Interviewer: The target is a JAB domain-containing protein from Chloroflexota: MNPSFSGIILSPSHWAQLLEDVKSRLSEEACGFVLGEHNQARMIIPVENVLHDPYRFRMDPQEELEAFLLAEKQQWDVLAVYHSHPQGISQPSATDTAELTFPGIVYLILYQFSNHWQCRAFLMESGASVSEVPFIISSNA

The starting binder is an antibody Fv: VH: EVQLVESGGGLVQPGGSLRLSCAASGYTFELYYMHWVRQAPGKGLEWVGYNRPVDGDTNYNEKFKGRFTISSDKSKNTAYLQMNSLRAEDTAVYYCSRSNSSTLFRYWGQGTLVTVSS VL: DIQMTQSPSSLSASVGDRVTITCRASQAISSYLAWYQQKPGKAPKLLIYSASSLYTGVPSRFSGSGSGTDFTLTISSLQPEDFATYYCQESYSSPPTFGQGTKVEIK

Predicted structure:
């Protein structure tokens, strides 16, 4: 393991699950969590966007709690929060930084460019600091 | 859009068995809880249990433990409720409901009627 | 198990009336309370979750309030399509449990 690594690693199957979720709710920002350990994803947890809005997300608080309790039970971390930008913007919006709920956790932004879904990963901190971090798809477990 | 279609209901004699199916589409089947909820004619709603396919998380209302089994087949996007040792009091419409939560019911199928009678 | 008690069990009202249905939990459940509408021969539909959050597509005449043990569903101006049975449900614990239902009939 590499203690300086700050990004996130998904298997091809987790990436496929994430894409299928995003594609299933194109009229709103899809959102949820990636749980795992050592920066390696173990489980994708979709969460209800209670706003049902294509430009903002707000997670259902009960589902959010259930995700954190599952991570604790499995001795996993919440590696990332994900959300989609169905409008195609490839970086955190002003709303994303203004409404930051999970400082210090990786944020995954899924967006579509030329009919191809892509994902970028960011660390966002209080005071509007934003850093891009590695997003890696790897079959090596 | 999420669609859930229950099937397999019908008339069965006391002591018999029946398997209900819930065919699901429009979402990532394996990542969500699938609940079973029943409603006896003219009565209220009663939770039976759930399964989440991705990790096999399964839980039952204690009332049905040992007689009912909830399972799924993610290759067919289908959830199952196996009911054994049926009694007249099991007569009900059985619904499947998909949820992002172990305790909340967002999307419902149309239901399938099970009648347990001699 | 948490016992959910609805009141009244039935009521008759006219179009345009304000209708209030109450639900009491046998123990505190924070705000983890949902309301469902069910029309004859149909599956239940989620109206309200987290005590006061309106589910997508639900008309704004529906509202929910309360926390702890006492909760209320309000229909501010009853419409003909609101003729149905309403159920509360605690989403706090396992097994999740429902109230016995409140039937709303049009006079």

Where does it sit?

Designer: Across a helical patch around the target's Gln17 to Asp21, a strand and loop from Met43 to His52, and a largely acidic stretch from Asp60 to Glu66. Numbering is sequential along each chain, so binder residues are marked heavy or light. The structures and binding effects, though plausible, are predictions only.

Interviewer: Is the variant with light Ser53 to Ile, in CDR-L2, predicted to bind less well than the starting design?

Designer: No, it is predicted to bind better, and it becomes the current lead. Neither side chain holds a steady target contact. Nearby, light Tyr49 gains packing against the target's Asp60, and light Thr56 a hydrogen bond to His52, so the benefit may be indirect.

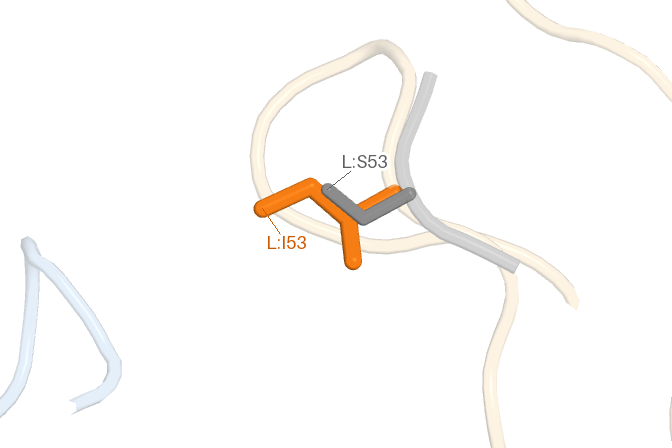
Light Ser53 to Ile, with the old side chain gray and the new one orange; target residues, blue in these close-ups, are too distant to be drawn here. These views use one predicted model apiece and draw its polar contacts as dashes; the description keeps to bonds found in a majority of the models.

Interviewer: Would heavy Arg106 to Tyr, in CDR-H3, be a step backward?

Designer: Yes, predicted binding worsens sharply. The arginine lies against the target's Glu48 and forms salt bridges with Asp60 and Glu63. With tyrosine, the antibody cannot be placed reliably. A neutral ring is probably a poor substitute for a positive charge among those carboxylates.

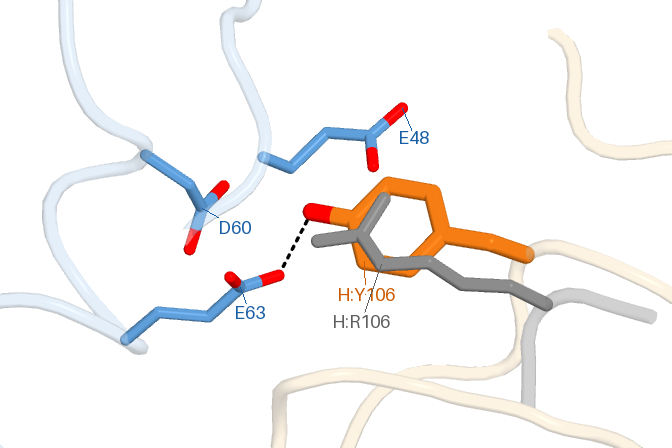
Heavy Arg106 to Tyr, with the target's Glu48, Asp60 and Glu63.

Interviewer: Choose one label for heavy Ser101 to Thr, also in CDR-H3: beneficial, detrimental or neutral.

Designer: Strongly detrimental, by prediction. The serine hydrogen-bonds to the target's Gln62 and Glu66, while the threonine design yields no trustworthy complex. Threonine keeps the hydroxyl, so I suspect its extra methyl crowds the site or turns that hydroxyl away.

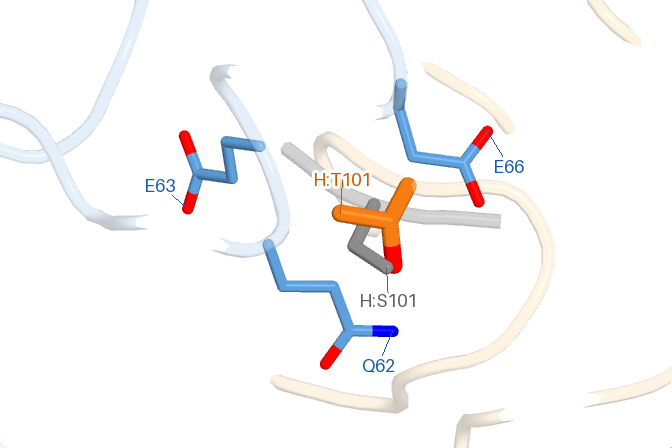
Heavy Ser101 to Thr, with the target's Gln62, Glu63 and Glu66.

Interviewer: Is weaker binding expected from heavy Arg52 to Ile, in CDR-H2?

Designer: Yes, much weaker binding is expected. In the current lead, the arginine only grazes the target's Met43, Ile45 and Leu70. Isoleucine might seem suited to those hydrophobic neighbours, yet no dependable binding position emerges. Such faint contacts don't explain so large a loss.

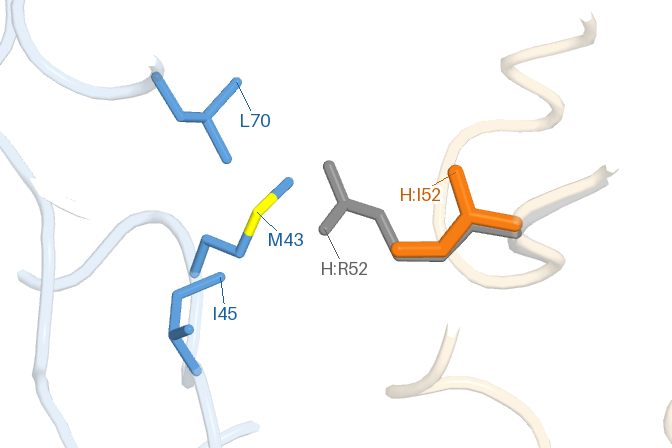
Heavy Arg52 to Ile, with the target's Met43, Ile45 and Leu70.

Interviewer: Would light Tyr49 to Asn, in the framework, set this binder back?

Designer: No, it is a predicted step forward, and it joins light Ile53 in the current lead. The tyrosine rests against the target's Val50 and Asp60. Asparagine instead hydrogen-bonds to Asp60, and light Ile53 now meets Val50. The chemistry seems better divided, with an amide facing the carboxylate and a hydrocarbon side chain facing the valine.

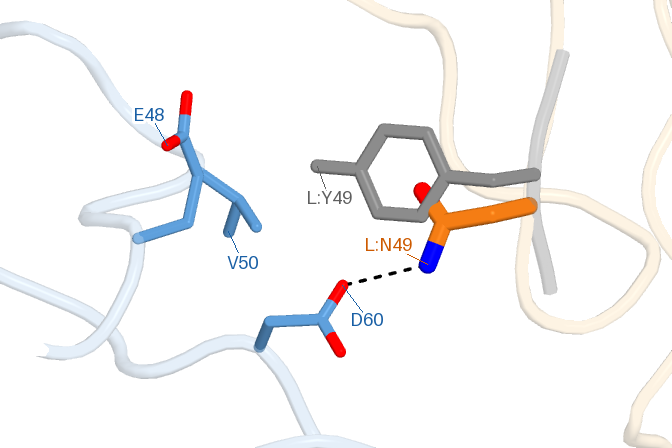
Light Tyr49 to Asn, with the target's Glu48, Val50 and Asp60.

Interviewer: Is light Tyr55 to His, in CDR-L2, beneficial, detrimental or neutral?

Designer: Beneficial in the predictions, so the current lead takes on this mutation too. Both rings merely brush the target's Glu48, and light Thr56 loses its hydrogen bond to His52. A smaller ring that can carry positive charge might suit the acidic surroundings, but the contacts don't account for the gain.

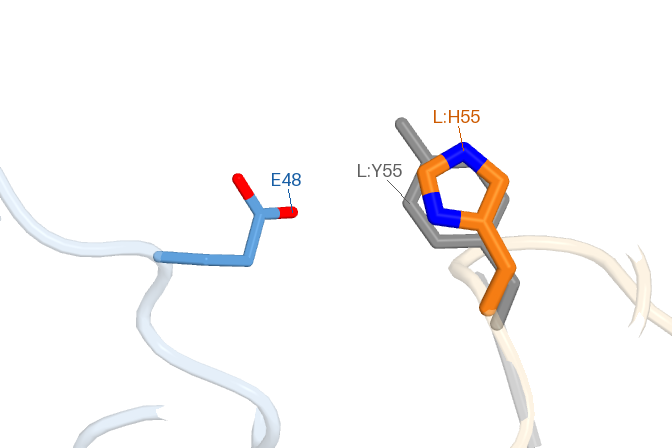
Light Tyr55 to His, with the target's Glu48.

Interviewer: Would the variant with heavy Thr28 to His, in CDR-H1, be expected to bind less well than the current lead?

Designer: Yes, weaker binding is predicted. Threonine sits against the target's Glu20 and hydrogen-bonds to the backbone of Asp21. Histidine gives up that bond for one to Glu20, and also leans on Gln17. Heavy Tyr32 gains a hydrogen bond to Asp21, but heavy Leu31 loses its packing with Ile44. The larger side chain may shift the loop, costing more than the new contacts return.

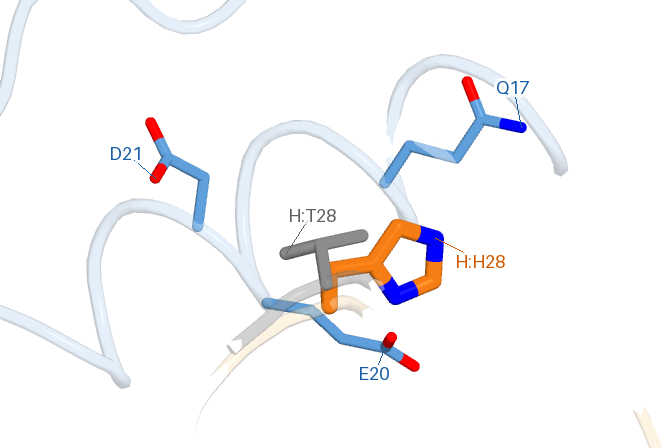
Heavy Thr28 to His, with the target's Gln17, Glu20 and Asp21.

Interviewer: Would heavy Tyr32 to Phe, in the same loop, be a step backward?

Designer: No, the prediction is more like standing still, and the current lead keeps tyrosine. Either ring lies against the target's Pro46. The tyrosine hydroxyl bonds to Asp21 in some designs, including the start, but not in the current lead, so the ring appears to be the useful part.

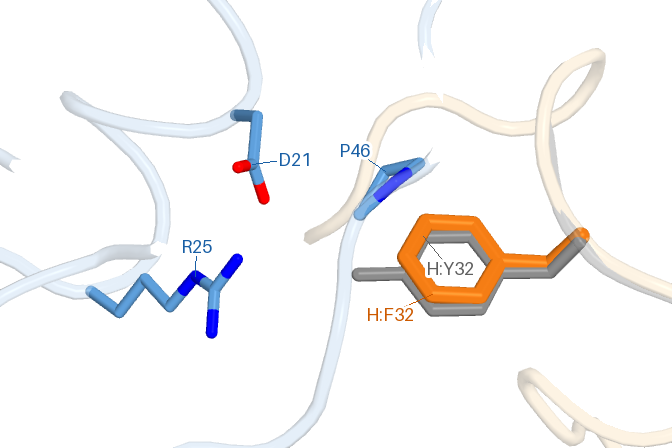
Heavy Tyr32 to Phe, with the target's Asp21, Arg25 and Pro46.

Interviewer: Which label fits heavy Arg106 to Asn: beneficial, detrimental or neutral?

Designer: Detrimental, with a large predicted loss. The salt bridges to the target's Asp60 and Glu63 disappear, as does the packing with Glu48, and asparagine scarcely reaches Glu63. Heavy Thr28 also loses its bond to the Asp21 backbone, while heavy Tyr32 gains one to Asp21. Together with the tyrosine result, this suggests the position needs arginine's charge and reach.

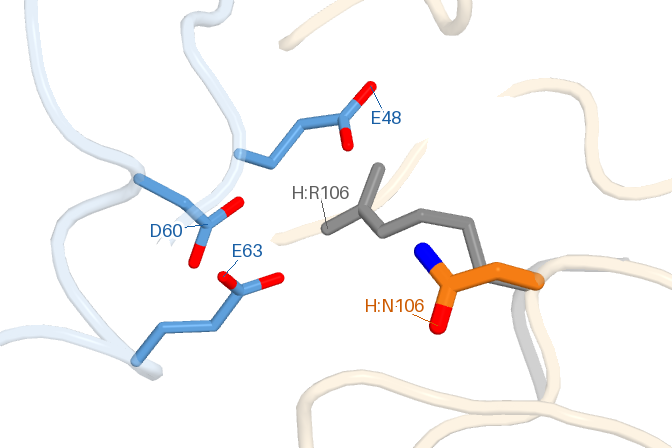
Heavy Arg106 to Asn, with the target's Glu48, Asp60 and Glu63.

Interviewer: Is weaker binding predicted with heavy Thr103 to Ala, in CDR-H3?

Designer: No, comparable binding is predicted, and the current lead stands. Threonine hydrogen-bonds to the target's Gln62, whereas alanine makes only glancing contact with Gln62 and Glu66. Heavy Ser101 loses its bond to Gln62 as well. Those bonds seem dispensable, perhaps because the light chain also holds that glutamine.

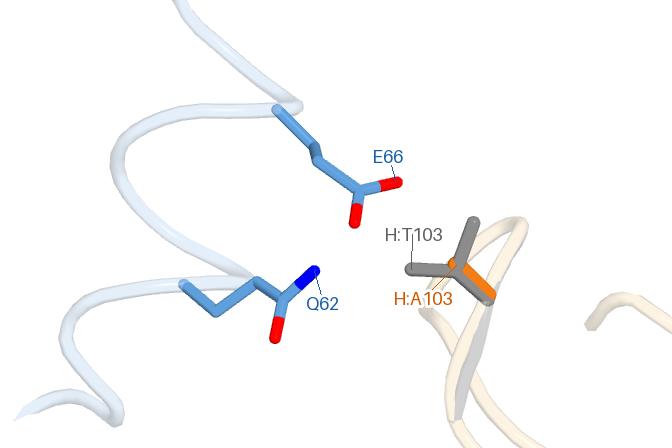
Heavy Thr103 to Ala, with the target's Gln62 and Glu66.

Interviewer: Would heavy Ser101 to Ala move the binder backward?

Designer: Yes, modelled binding worsens greatly. Without the hydroxyl, the hydrogen bonds to the target's Gln62 and Glu66 vanish, leaving slight contact with Glu63 and Glu66. Small size alone is apparently not enough. Since the previous design tolerates losing the bond to Gln62, the one to Glu66 probably matters more.

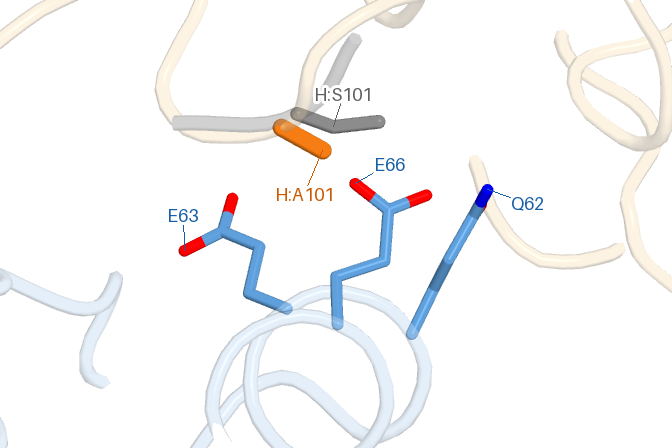
Heavy Ser101 to Ala, with the target's Gln62, Glu63 and Glu66.

Interviewer: Choose a label for light Ser91 to Thr, in CDR-L3: beneficial, detrimental or neutral.

Designer: Neutral, as computed, so serine stays. Both residues hydrogen-bond to the target's Gln62 through backbone and side chain, and there seems to be room for the methyl. Farther off, heavy Glu30 picks up packing against Gln17, with no evident benefit.

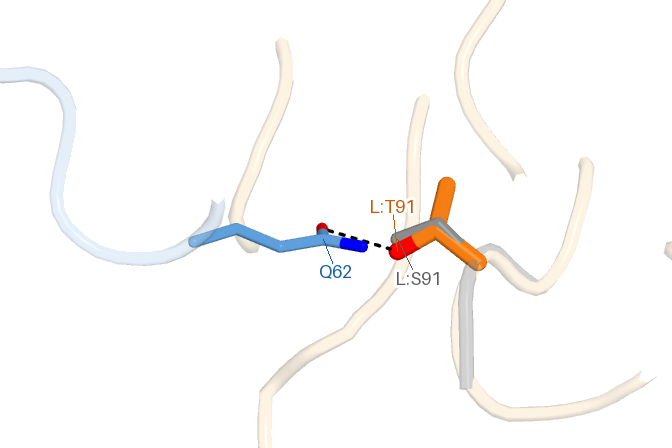
Light Ser91 to Thr, with the target's Gln62.

Interviewer: Is the variant with heavy Thr103 to Ser expected to bind less well than the current lead?

Designer: No, similar binding is expected, and the mutation is not carried forward. Serine preserves the hydrogen bond to the target's Gln62, and heavy Glu30 again settles against Gln17. Taken with the alanine design, this suggests neither threonine's methyl nor its hydroxyl contributes much here.

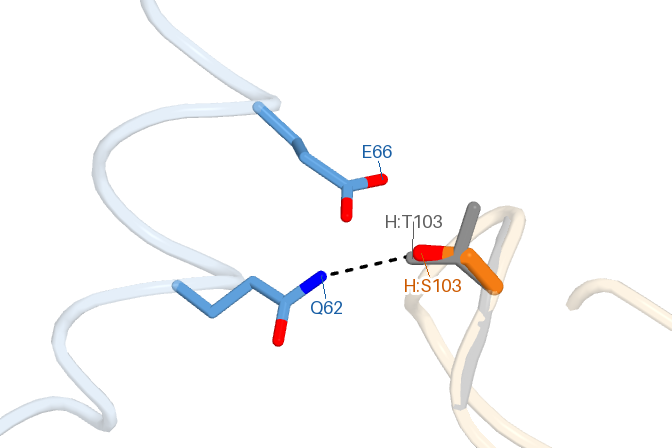
Heavy Thr103 to Ser, with the target's Gln62 and Glu66.

Interviewer: Would heavy Arg52 to Val be a step backward?

Designer: Yes, predicted binding worsens, though less severely than with isoleucine. Arginine skims the target's Met43 and Leu70, and valine has no lasting target contact. Both replacements are branched and uncharged, so arginine may support the loop's shape or complement the target's overall negative charge. The contacts leave that unsettled.

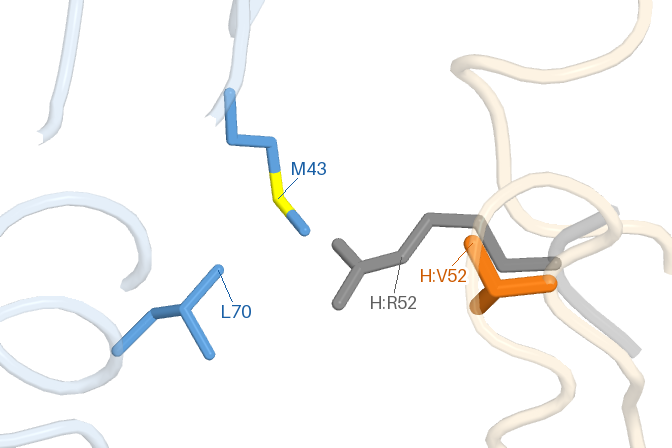
Heavy Arg52 to Val, with the target's Met43 and Leu70.

Interviewer: Is heavy Ser101 to Lys beneficial, detrimental or neutral?

Designer: Heavily detrimental, in prediction. Serine's hydrogen bonds to the target's Gln62 and Glu66 give way to a complex too uncertain to interpret. A positive charge looks attractive near Glu63 and Glu66, but lysine is probably too long. The threonine, alanine and lysine results all fit a tight spot that needs a small, well-placed hydroxyl.

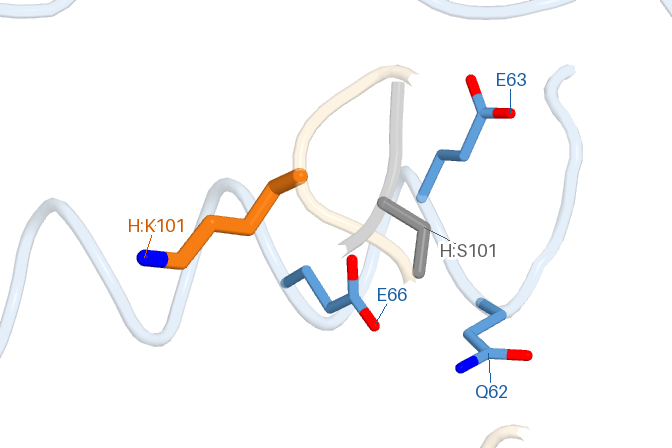
Heavy Ser101 to Lys, with the target's Gln62, Glu63 and Glu66.

Interviewer: Which design comes out best overall?

Designer: The one combining light Ser53 to Ile, Tyr49 to Asn and Tyr55 to His, with the heavy chain unchanged. It is predicted to bind far better than the start, and its interface is modelled with confidence.

Its sequence is: VH: EVQLVESGGGLVQPGGSLRLSCAASGYTFELYYMHWVRQAPGKGLEWVGYNRPVDGDTNYNEKFKGRFTISSDKSKNTAYLQMNSLRAEDTAVYYCSRSNSSTLFRYWGQGTLVTVSS VL: DIQMTQSPSSLSASVGDRVTITCRASQAISSYLAWYQQKPGKAPKLLINSASILHTGVPSRFSGSGSGTDFTLTISSLQPEDFATYYCQESYSSPPTFGQGTKVEIK

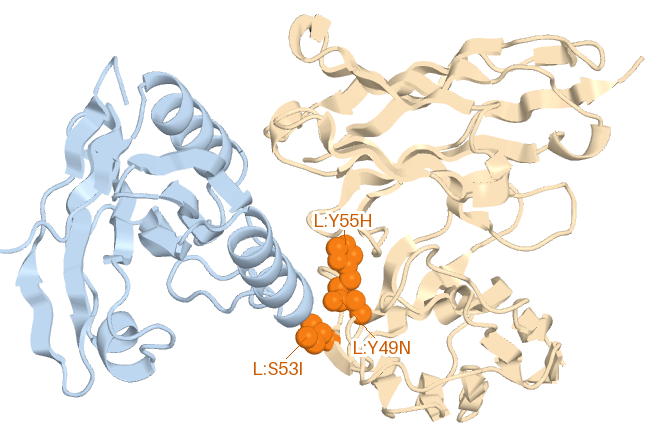
The whole final complex, with the target pale blue, the binder pale orange and the side chains that differ from the start as orange spheres.

Interviewer: What does this target want from a binder?

Designer: The predictions favor a charged and polar grip on the acidic stretch, with heavy Arg106 bridging the target's Asp60 and Glu63, and heavy Ser101 bonding to Gln62 and Glu66. Heavy Ser102 also bonds to Glu66, though its importance is untested.

On the light chain, they favor an amide at 49 facing the target's Asp60, and a hydrophobic isoleucine at 53, which ends up against Val50 and Pro61. Histidine is preferred to tyrosine at 55, for unclear reasons.

There is some freedom elsewhere. Heavy 32 takes either tyrosine or phenylalanine against the target's Pro46, heavy 103 takes threonine, serine or alanine, and light 91 takes serine or threonine.

The predictions argue against removing the charge at heavy 106, enlarging heavy Ser101 or stripping its hydroxyl, and replacing the compact heavy Thr28 with histidine. They also disfavor branched hydrophobic replacements for heavy Arg52, however little it seems to touch the target.